# Reshaping a nanobody against a carrot TF-B3 protein

The target was a TF-B3 domain-containing protein from Daucus carota subsp. sativus.

Target sequence: MDLSGVVVEKFIKILTIADMESDEMKLPGKIISKYGNLIPNTFLLKFLNGYEVPVMHNEENGTISGLSTVYADLDLKVGEMLVFEFDGSMHFNVYVIGTDRLEIEYPCVVHQFQKTRPRNGISLPLKYHTRFLV

Starting nanobody, numbered sequentially along the chain: QVQLQESGGGLVQAGGSLRLSCAASGSTFGIQRMGWYRQAPGKLRELVAAINNRGFTLYADSVKGRFTISRDNAKNTVYLQMNSLKAEDTAVYYCNAIQVLRNWPYEYWGQGTQVTVSS

Backbone model:
């Protein structure tokens, strides 16, 4: 079931130099206060090109981590805007607006790790989502 | 793989009560949160209540004091006790579960159960 037709929380983040040098991003205080102890330990970020990546919640700091991979995989730049839509569960839909105020053309994401299947309860951490640009 | 089966929906008069159940089956190890969403015709689906594996709960403002979520750990089942029902509670109620395996989150939905509150 996708996010179409669901109530979402929306917020933005404009990337700074400090953001790009960090693996972490603060969650807005209203999301933390609304969901409290029900905030999941892991979120799934989903982009329009089909790129999906888990990010980890640090409850003590009110942050999510794992973003340095996202910045590299999507070739994100300082000054670009991320638009987040949180479904109240575990998904963020994320959209990227370039410094020219237009949504970026999303690159084909090439993962260095092979996808593994969760059989018998074992799941390894990475999936391949590949499209090659020539 | 987790399958969710809702039960307990139906037609009820305003001011009445219903108890919804959601049983999780299949590979249920690692379920960390279960909850209820609802969707009325022409409206967006919204979170109603959730409970996690530490026993913490969350309720939508519109249902606080009237609805109670609870969990039977032995049965992998969550319940939604709905009291003082109002016409605006009329919706399809969906069970939801979040499972985390090896730091990868998975989300599951039931097929929904109709709740109709008549005046």
């Amino acid at each position: 079931m996708d996010l179409s037709g669901v109530v979402v929380e929306k917020f933005i983040k404009i990337l700074t130099i400090a953001d790009m040098e960090s693996d972490e991003m603060k969650l807005p205080g209203k999301i933390i206060s609304k969901y409290g102890n029900l905030i999941p330990n892991t979120f799934l970020l989903k982009f329009l090109n089909g790129y999906e990546v888990p990010v980890m919640h640090n409850e003590e700091n009110g942050t999510i981590s794992g973003l340095s991979t996202v910045y590299a995989d999507l070739d994100l730049k300082v000054g670009e805007m991320l638009v987040f839509e949180f479904d109240g569960s575990m998904h963020f839909n994320v959209y990227v607006i370039g410094t020219d105020r237009l949504e970026i053309e999303y690159p084909c994401v090439v993962h260095q790790f092979q996808k593994t299947r969760p059989r018998n309860g074992i799941s390894l951490p990475l999936k391949y989502h590949t499209r090659f640009l020539v | 793989q987790v399958q969710l089966q809702e039960s307990g929906g139906g037609l009820v008069q305003a001011g009445g009560s219903l108890r919804l159940s959601c049983a999780a089956s299949g590979s249920t190890f690692g379920i960390q949160r279960m909850g209820w969403y609802r969707q009325a015709p022409g409206k967006l689906r919204e979170l109603v209540a959730a409970i996690n594996n530490r026993g913490f709960t969350l309720y939508a403002d519109s249902v606080k004091g009237r609805f109670t979520i609870s969990r039977d750990n032995a049965k992998n089942t969550v319940y939604l006790q709905m009291n003082s029902l109002k016409a605006e509670d009329t919706a399809v109620y969906y069970c939801n579960a979040i499972q985390v395996l090896r730091n990868w989150p998975y989300e599951y939905w039931g097929q929904g159960t109709q709740v109709t509150v008549s005046s």

All structures and binding effects here are computed estimates, presumably reasonable but not measured.

## The binder's CDR loops

Round 1 put arginine in place of Leu58, which packed against target Tyr35 and Leu38, and lysine in place of Pro105, which lay against target Thr42 and Met90. The variant ranked far lower, with no reliable pose. Either charge may have been unwelcome on these largely nonpolar surfaces.

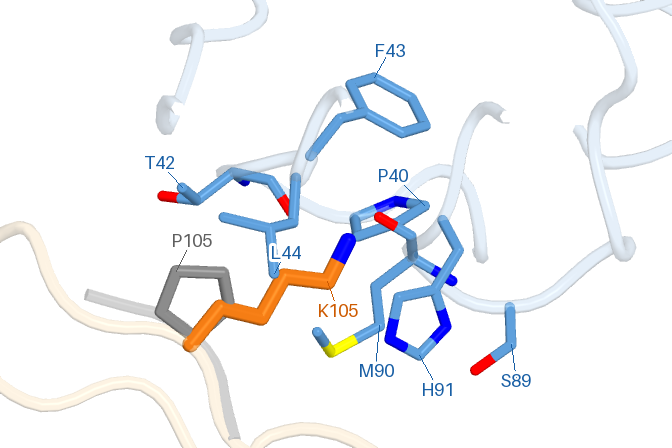
Lysine (orange) in place of Pro105 (gray), overlaid on the earlier pose near target Thr42, Leu44 and Met90 (blue). In every panel, a dashed line is a polar contact in that particular model; a bond that most other predictions lack is treated as absent in the text.

Round 2 introduced glutamate in place of Gln32, lysine in place of Phe56, leucine in place of Thr57 and alanine in place of Arg102. Gln32 had grazed target Asn41, Phe56 rested on target Asn37, Thr57 brushed target Leu38, and Arg102 had no steady partner.

This design came out ahead and became the running best. In a shifted pose, Glu32 hydrogen-bonded to the backbone of target Asn41, the backbone of Leu57 bonded to target Asn37, and binder Arg33 engaged target Ser89. These bonds plausibly outweighed those lost elsewhere, though no single swap could be credited.

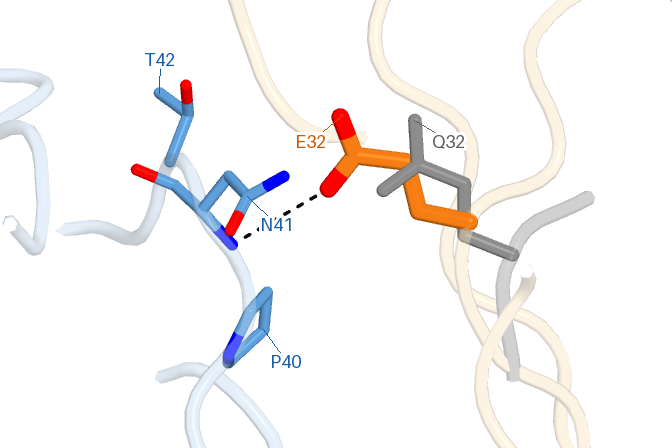
Glutamate in place of Gln32, beside target Pro40, Asn41 and Thr42.

Round 3 tested histidine in place of Tyr106, which only skimmed target Met90. The ranking held about level, and the swap was not kept. Histidine made equally faint contact, suggesting a peripheral position.

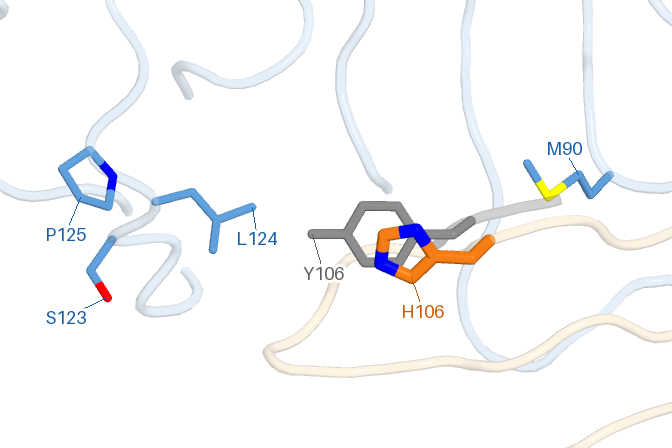
Histidine in place of Tyr106, near target Met90 and Leu124.

Round 4 combined lysine in place of Arg33, threonine in place of Val100, lysine in place of Leu101 and leucine in place of Ala102. Arg33 had hydrogen-bonded to target Leu38 and Ser89, Val100 packed against target Thr42, and the other two lacked steady contacts.

The prediction put this variant far behind. Lys33 held Leu38 but lost Ser89, and Thr100 hardly reached Thr42. Arginine's branched tip can bridge acceptors that lysine's single amine cannot, which may explain part of the drop.

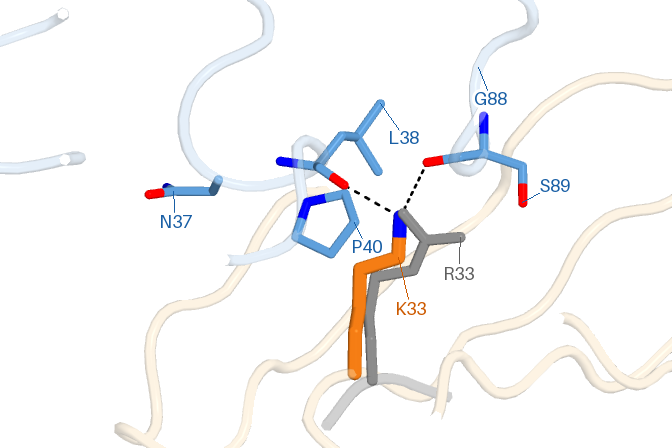
Lysine in place of Arg33, with target Leu38, Gly88 and Ser89.

## Around target Thr42, Met90 and Glu59

In round 5, isoleucine went in place of both Pro105 and Tyr106. The proline had nestled among target Thr42, Phe43, Leu44 and Met90, while the tyrosine grazed Met90. The design ranked much lower and had no dependable pose. Staying hydrophobic was apparently not enough.

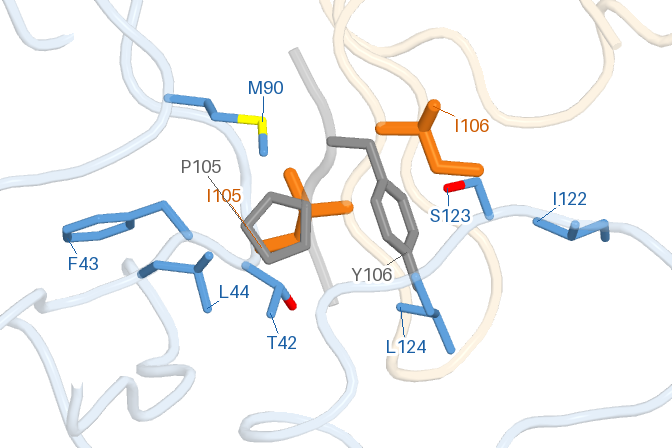
Isoleucine in place of Pro105 and Tyr106, near target Thr42, Leu44 and Met90.

Round 6 paired tyrosine in place of Arg54, which formed a salt bridge with target Glu59, with histidine in place of Glu107, which hydrogen-bonded to target Ser89 and lay against Met90. The pair came out far behind and could not be placed confidently. Losing a carboxylate suited to the serine hydroxyl was one possible cause.

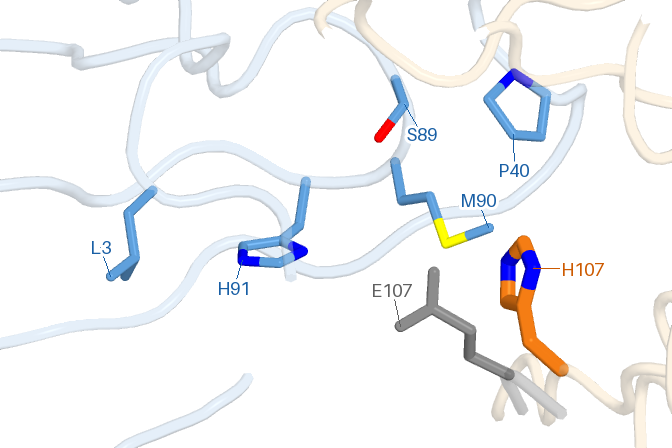
Histidine in place of Glu107, near target Ser89, Met90 and His91.

Round 7 tried lysine in place of the salt-bridging Arg54 and tyrosine in place of Asn103, which lightly touched target Thr42, Pro54 and Met56. It ranked lower. Lys54 formed no bridge, Tyr103 added no firm packing, and binder Glu32 lost its hold on target Asn41, perhaps the costlier change.

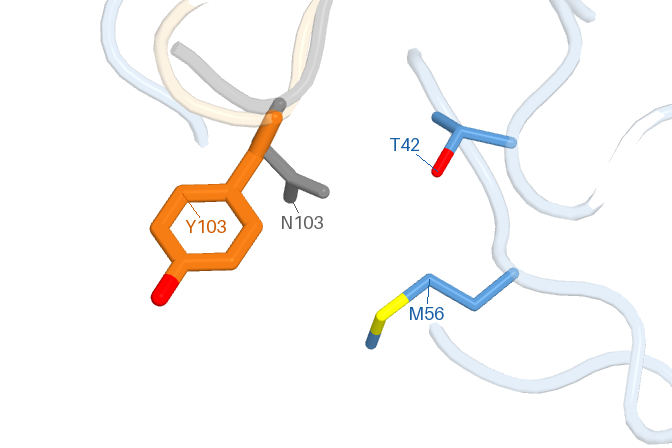
Tyrosine in place of Asn103, near target Thr42 and Met56.

Round 8 made one swap, histidine in place of Pro105, in the patch around target Phe43 and Met90. The variant fell far behind, lacking a credible pose. This isolated the proline's importance: its compact ring probably both fitted the patch and held CDR3 in shape.

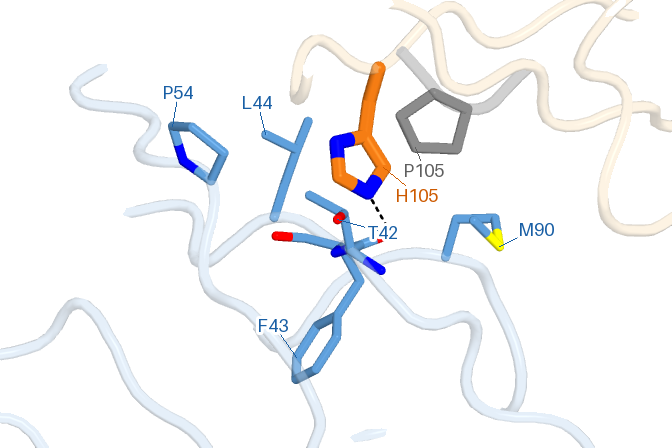
Histidine in place of Pro105, among target Thr42, Phe43, Leu44 and Met90.

## CDR2 and the flanks of CDR3

Round 9 brought aspartate in place of Leu58, isoleucine in place of Leu101, valine in place of Ala102 and isoleucine in place of Tyr106. Leu58 had packed on target Leu38 and Tyr106 brushed target Met90; the others had no regular partners.

The result ranked far lower. Ile101 reached target Pro125, but Asp58 traded target Leu38 for Asn37, and binder Arg33 lost target Ser89. A carboxylate beside the greasy Leu38 may have unsettled this region.

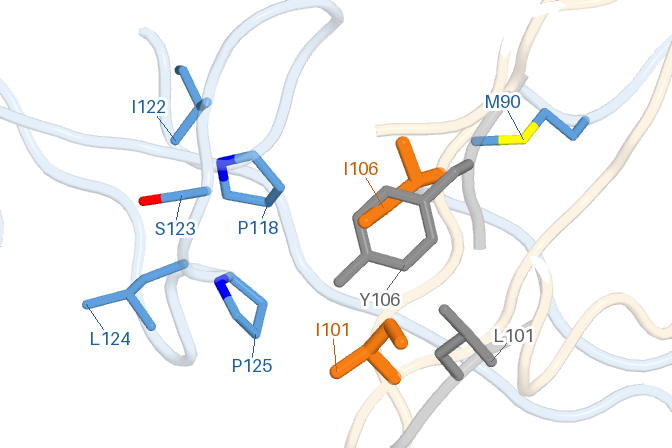
Isoleucine in place of Tyr106 and Leu101, near target Met90, Pro118 and Pro125.

Round 10 placed asparagine alone in place of Arg54, the partner of target Glu59. It ranked higher and became the running best. Asn54 merely grazed target Asn41, while binder Lys56 now packed against target Glu59 and Trp104 against target Glu52. The salt bridge was dispensable, and a shorter side chain may have let other residues settle better.

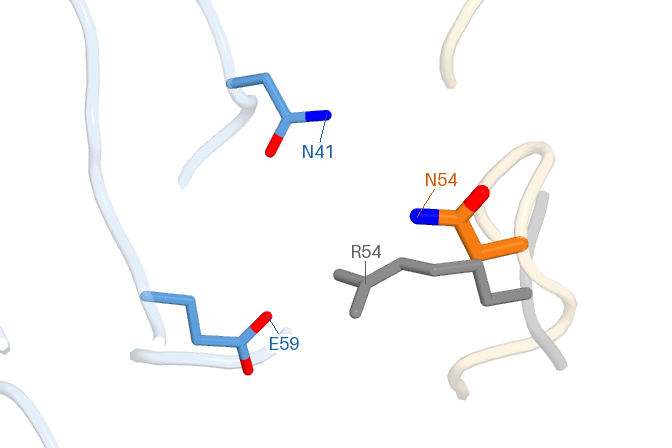
Asparagine in place of Arg54, with target Asn41 and Glu59.

Round 11 used phenylalanine in place of Leu101, which had no steady contact, and isoleucine in place of Pro105, seated by target Phe43 and Met90. It came out far behind, with no trustworthy pose. Given round 8, losing the proline was the likelier cause.

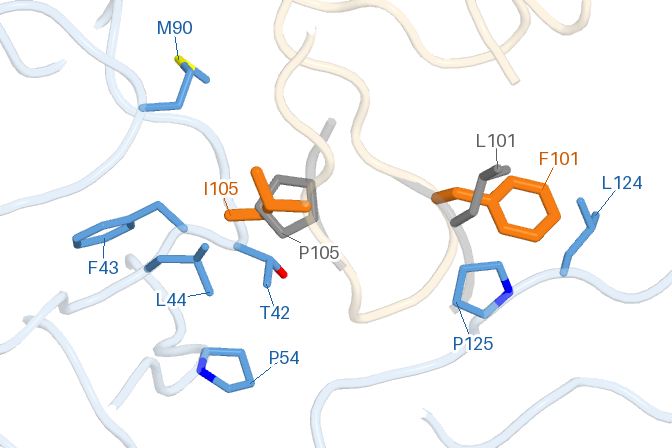
Isoleucine in place of Pro105 and phenylalanine in place of Leu101, near target Leu44, Met90 and Pro125.

## The loops facing target Asn37 to Leu44

Round 12 restored glutamine in place of Glu32 and threonine in place of Leu57, residues hydrogen-bonded to target Asn41 and Asn37 respectively. This ranked much lower. Both bonds survived, but the pose moved and binder Tyr37 lost its bond to target Gly88. At least one of Glu32 and Leu57 evidently mattered, although their own contacts did not show why.

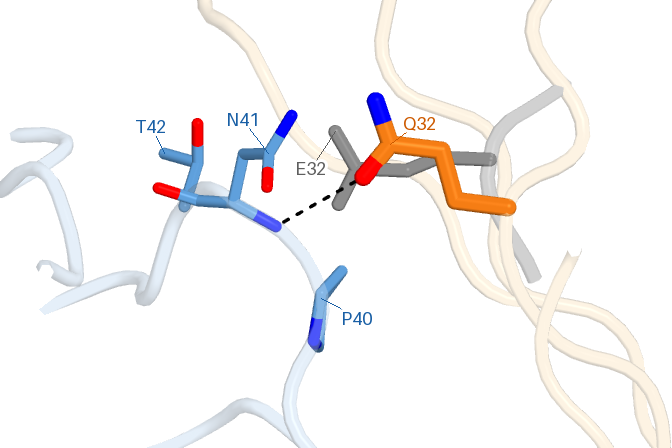
Glutamine in place of Glu32, beside target Pro40, Asn41 and Thr42.

Round 13 put isoleucine in place of Arg33, phenylalanine in place of Pro105, leucine in place of Tyr106 and asparagine in place of Tyr108. Arg33 had bridged target Leu38 and Ser89, Pro105 filled its patch, Tyr106 skimmed target Met90, and Tyr108 had no steady contact. The design ranked far lower and found no convincing pose, probably because two central anchors disappeared together.

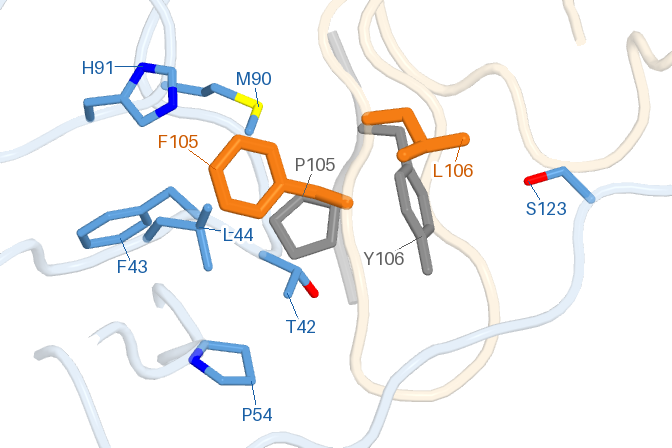
Phenylalanine in place of Pro105 and leucine in place of Tyr106, overlaid on the earlier pose near target Leu44 and Met90.

Round 14 combined lysine in place of Asn53, glycine in place of Ile98, aspartate in place of Leu101 and arginine in place of Trp104. Ile98 had packed against target Pro40 and Met90, and Trp104 against target Leu44, Glu52 and Pro54; the others lacked stable contacts.

The variant came out far behind. Arg104 formed a salt bridge with target Glu52, but the pose shifted and Gly98 scarcely touched Met90. The new charge pair seemingly could not repay the lost hydrophobic packing.

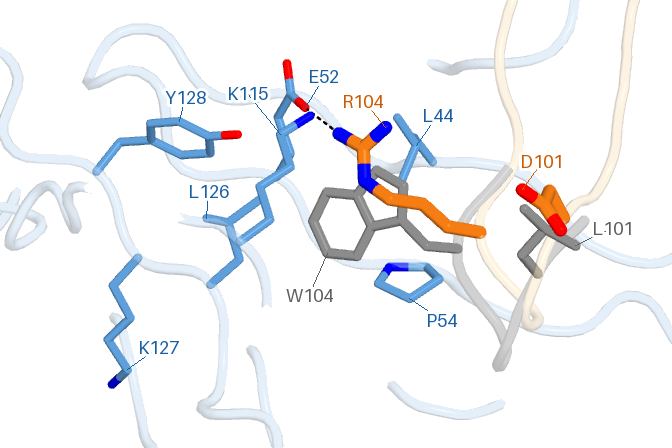
Arginine in place of Trp104 and aspartate in place of Leu101, near target Leu44, Glu52 and Pro54.

Round 15 introduced tyrosine in place of both Arg33 and Leu58, alanine in place of Pro105 and arginine in place of Glu107. The first two had contacted target Leu38, the latter two target Met90, and Arg33 and Glu107 both bonded to target Ser89. The prediction ranked it far lower, with no settled pose. The proline's loss alone might have sufficed.

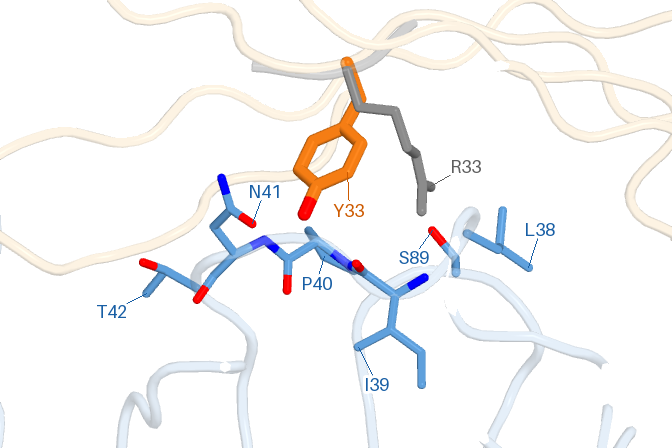
Tyrosine in place of Arg33, overlaid on the earlier pose near target Leu38, Pro40 and Ser89.

Round 16 tried lysine in place of Asn53, which had no steady partner, and alanine in place of Leu58, which rested on target Leu38. The pair came out ahead and was kept. Lys53 only brushed target Asn41, Ala58 packed against target Asn37 and Leu38, and binder Tyr37 gained contact with target Ser89. A small methyl group may have allowed a closer approach, though neither swap was tested alone.

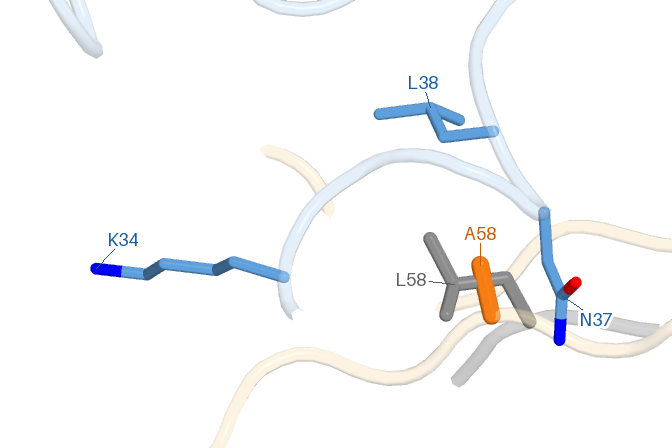
Alanine in place of Leu58, near target Lys34, Asn37 and Leu38.

## The interface as a whole

The round 16 design was the best overall, ranking far higher than the start with a confidently predicted interface. It carried Glu32, Lys53, Asn54, Lys56, Leu57, Ala58 and Ala102.

Final sequence: QVQLQESGGGLVQAGGSLRLSCAASGSTFGIERMGWYRQAPGKLRELVAAINKNGKLAYADSVKGRFTISRDNAKNTVYLQMNSLKAEDTAVYYCNAIQVLANWPYEYWGQGTQVTVSS

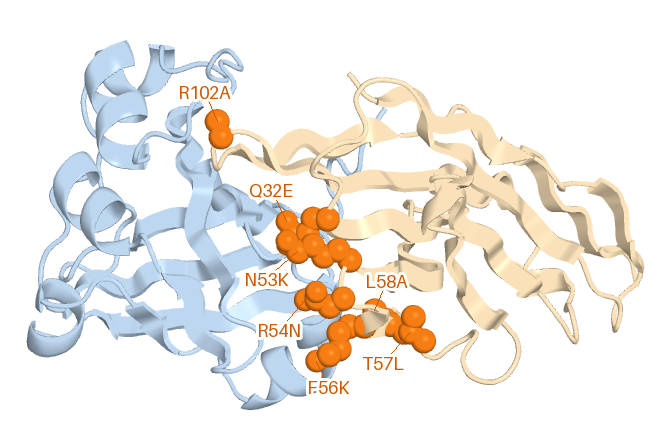
The final complex, with the target pale blue, the binder pale orange and changed side chains as orange spheres.

The predictions favored a nonpolar CDR3 core: Pro105 against target Thr42, Phe43, Leu44 and Met90, Trp104 over target Leu44 and Pro54, and Ile98 and Val100 alongside. They also favored polar anchors, with Arg33 bridging target Leu38 and Ser89, Glu107 bonding to Ser89, and framework Tyr37 reaching target Gly88. Glu32 and Leu57 were best kept together, as were Lys53 and the small Ala58, with a short, neutral asparagine at binder position 54.

The predictions argued most clearly against replacing Pro105. With less certainty, because the swaps came in groups, they disfavored changing Arg33 or Glu107, putting charged or aromatic residues at binder position 58, and trading hydrophobic packing for a salt bridge.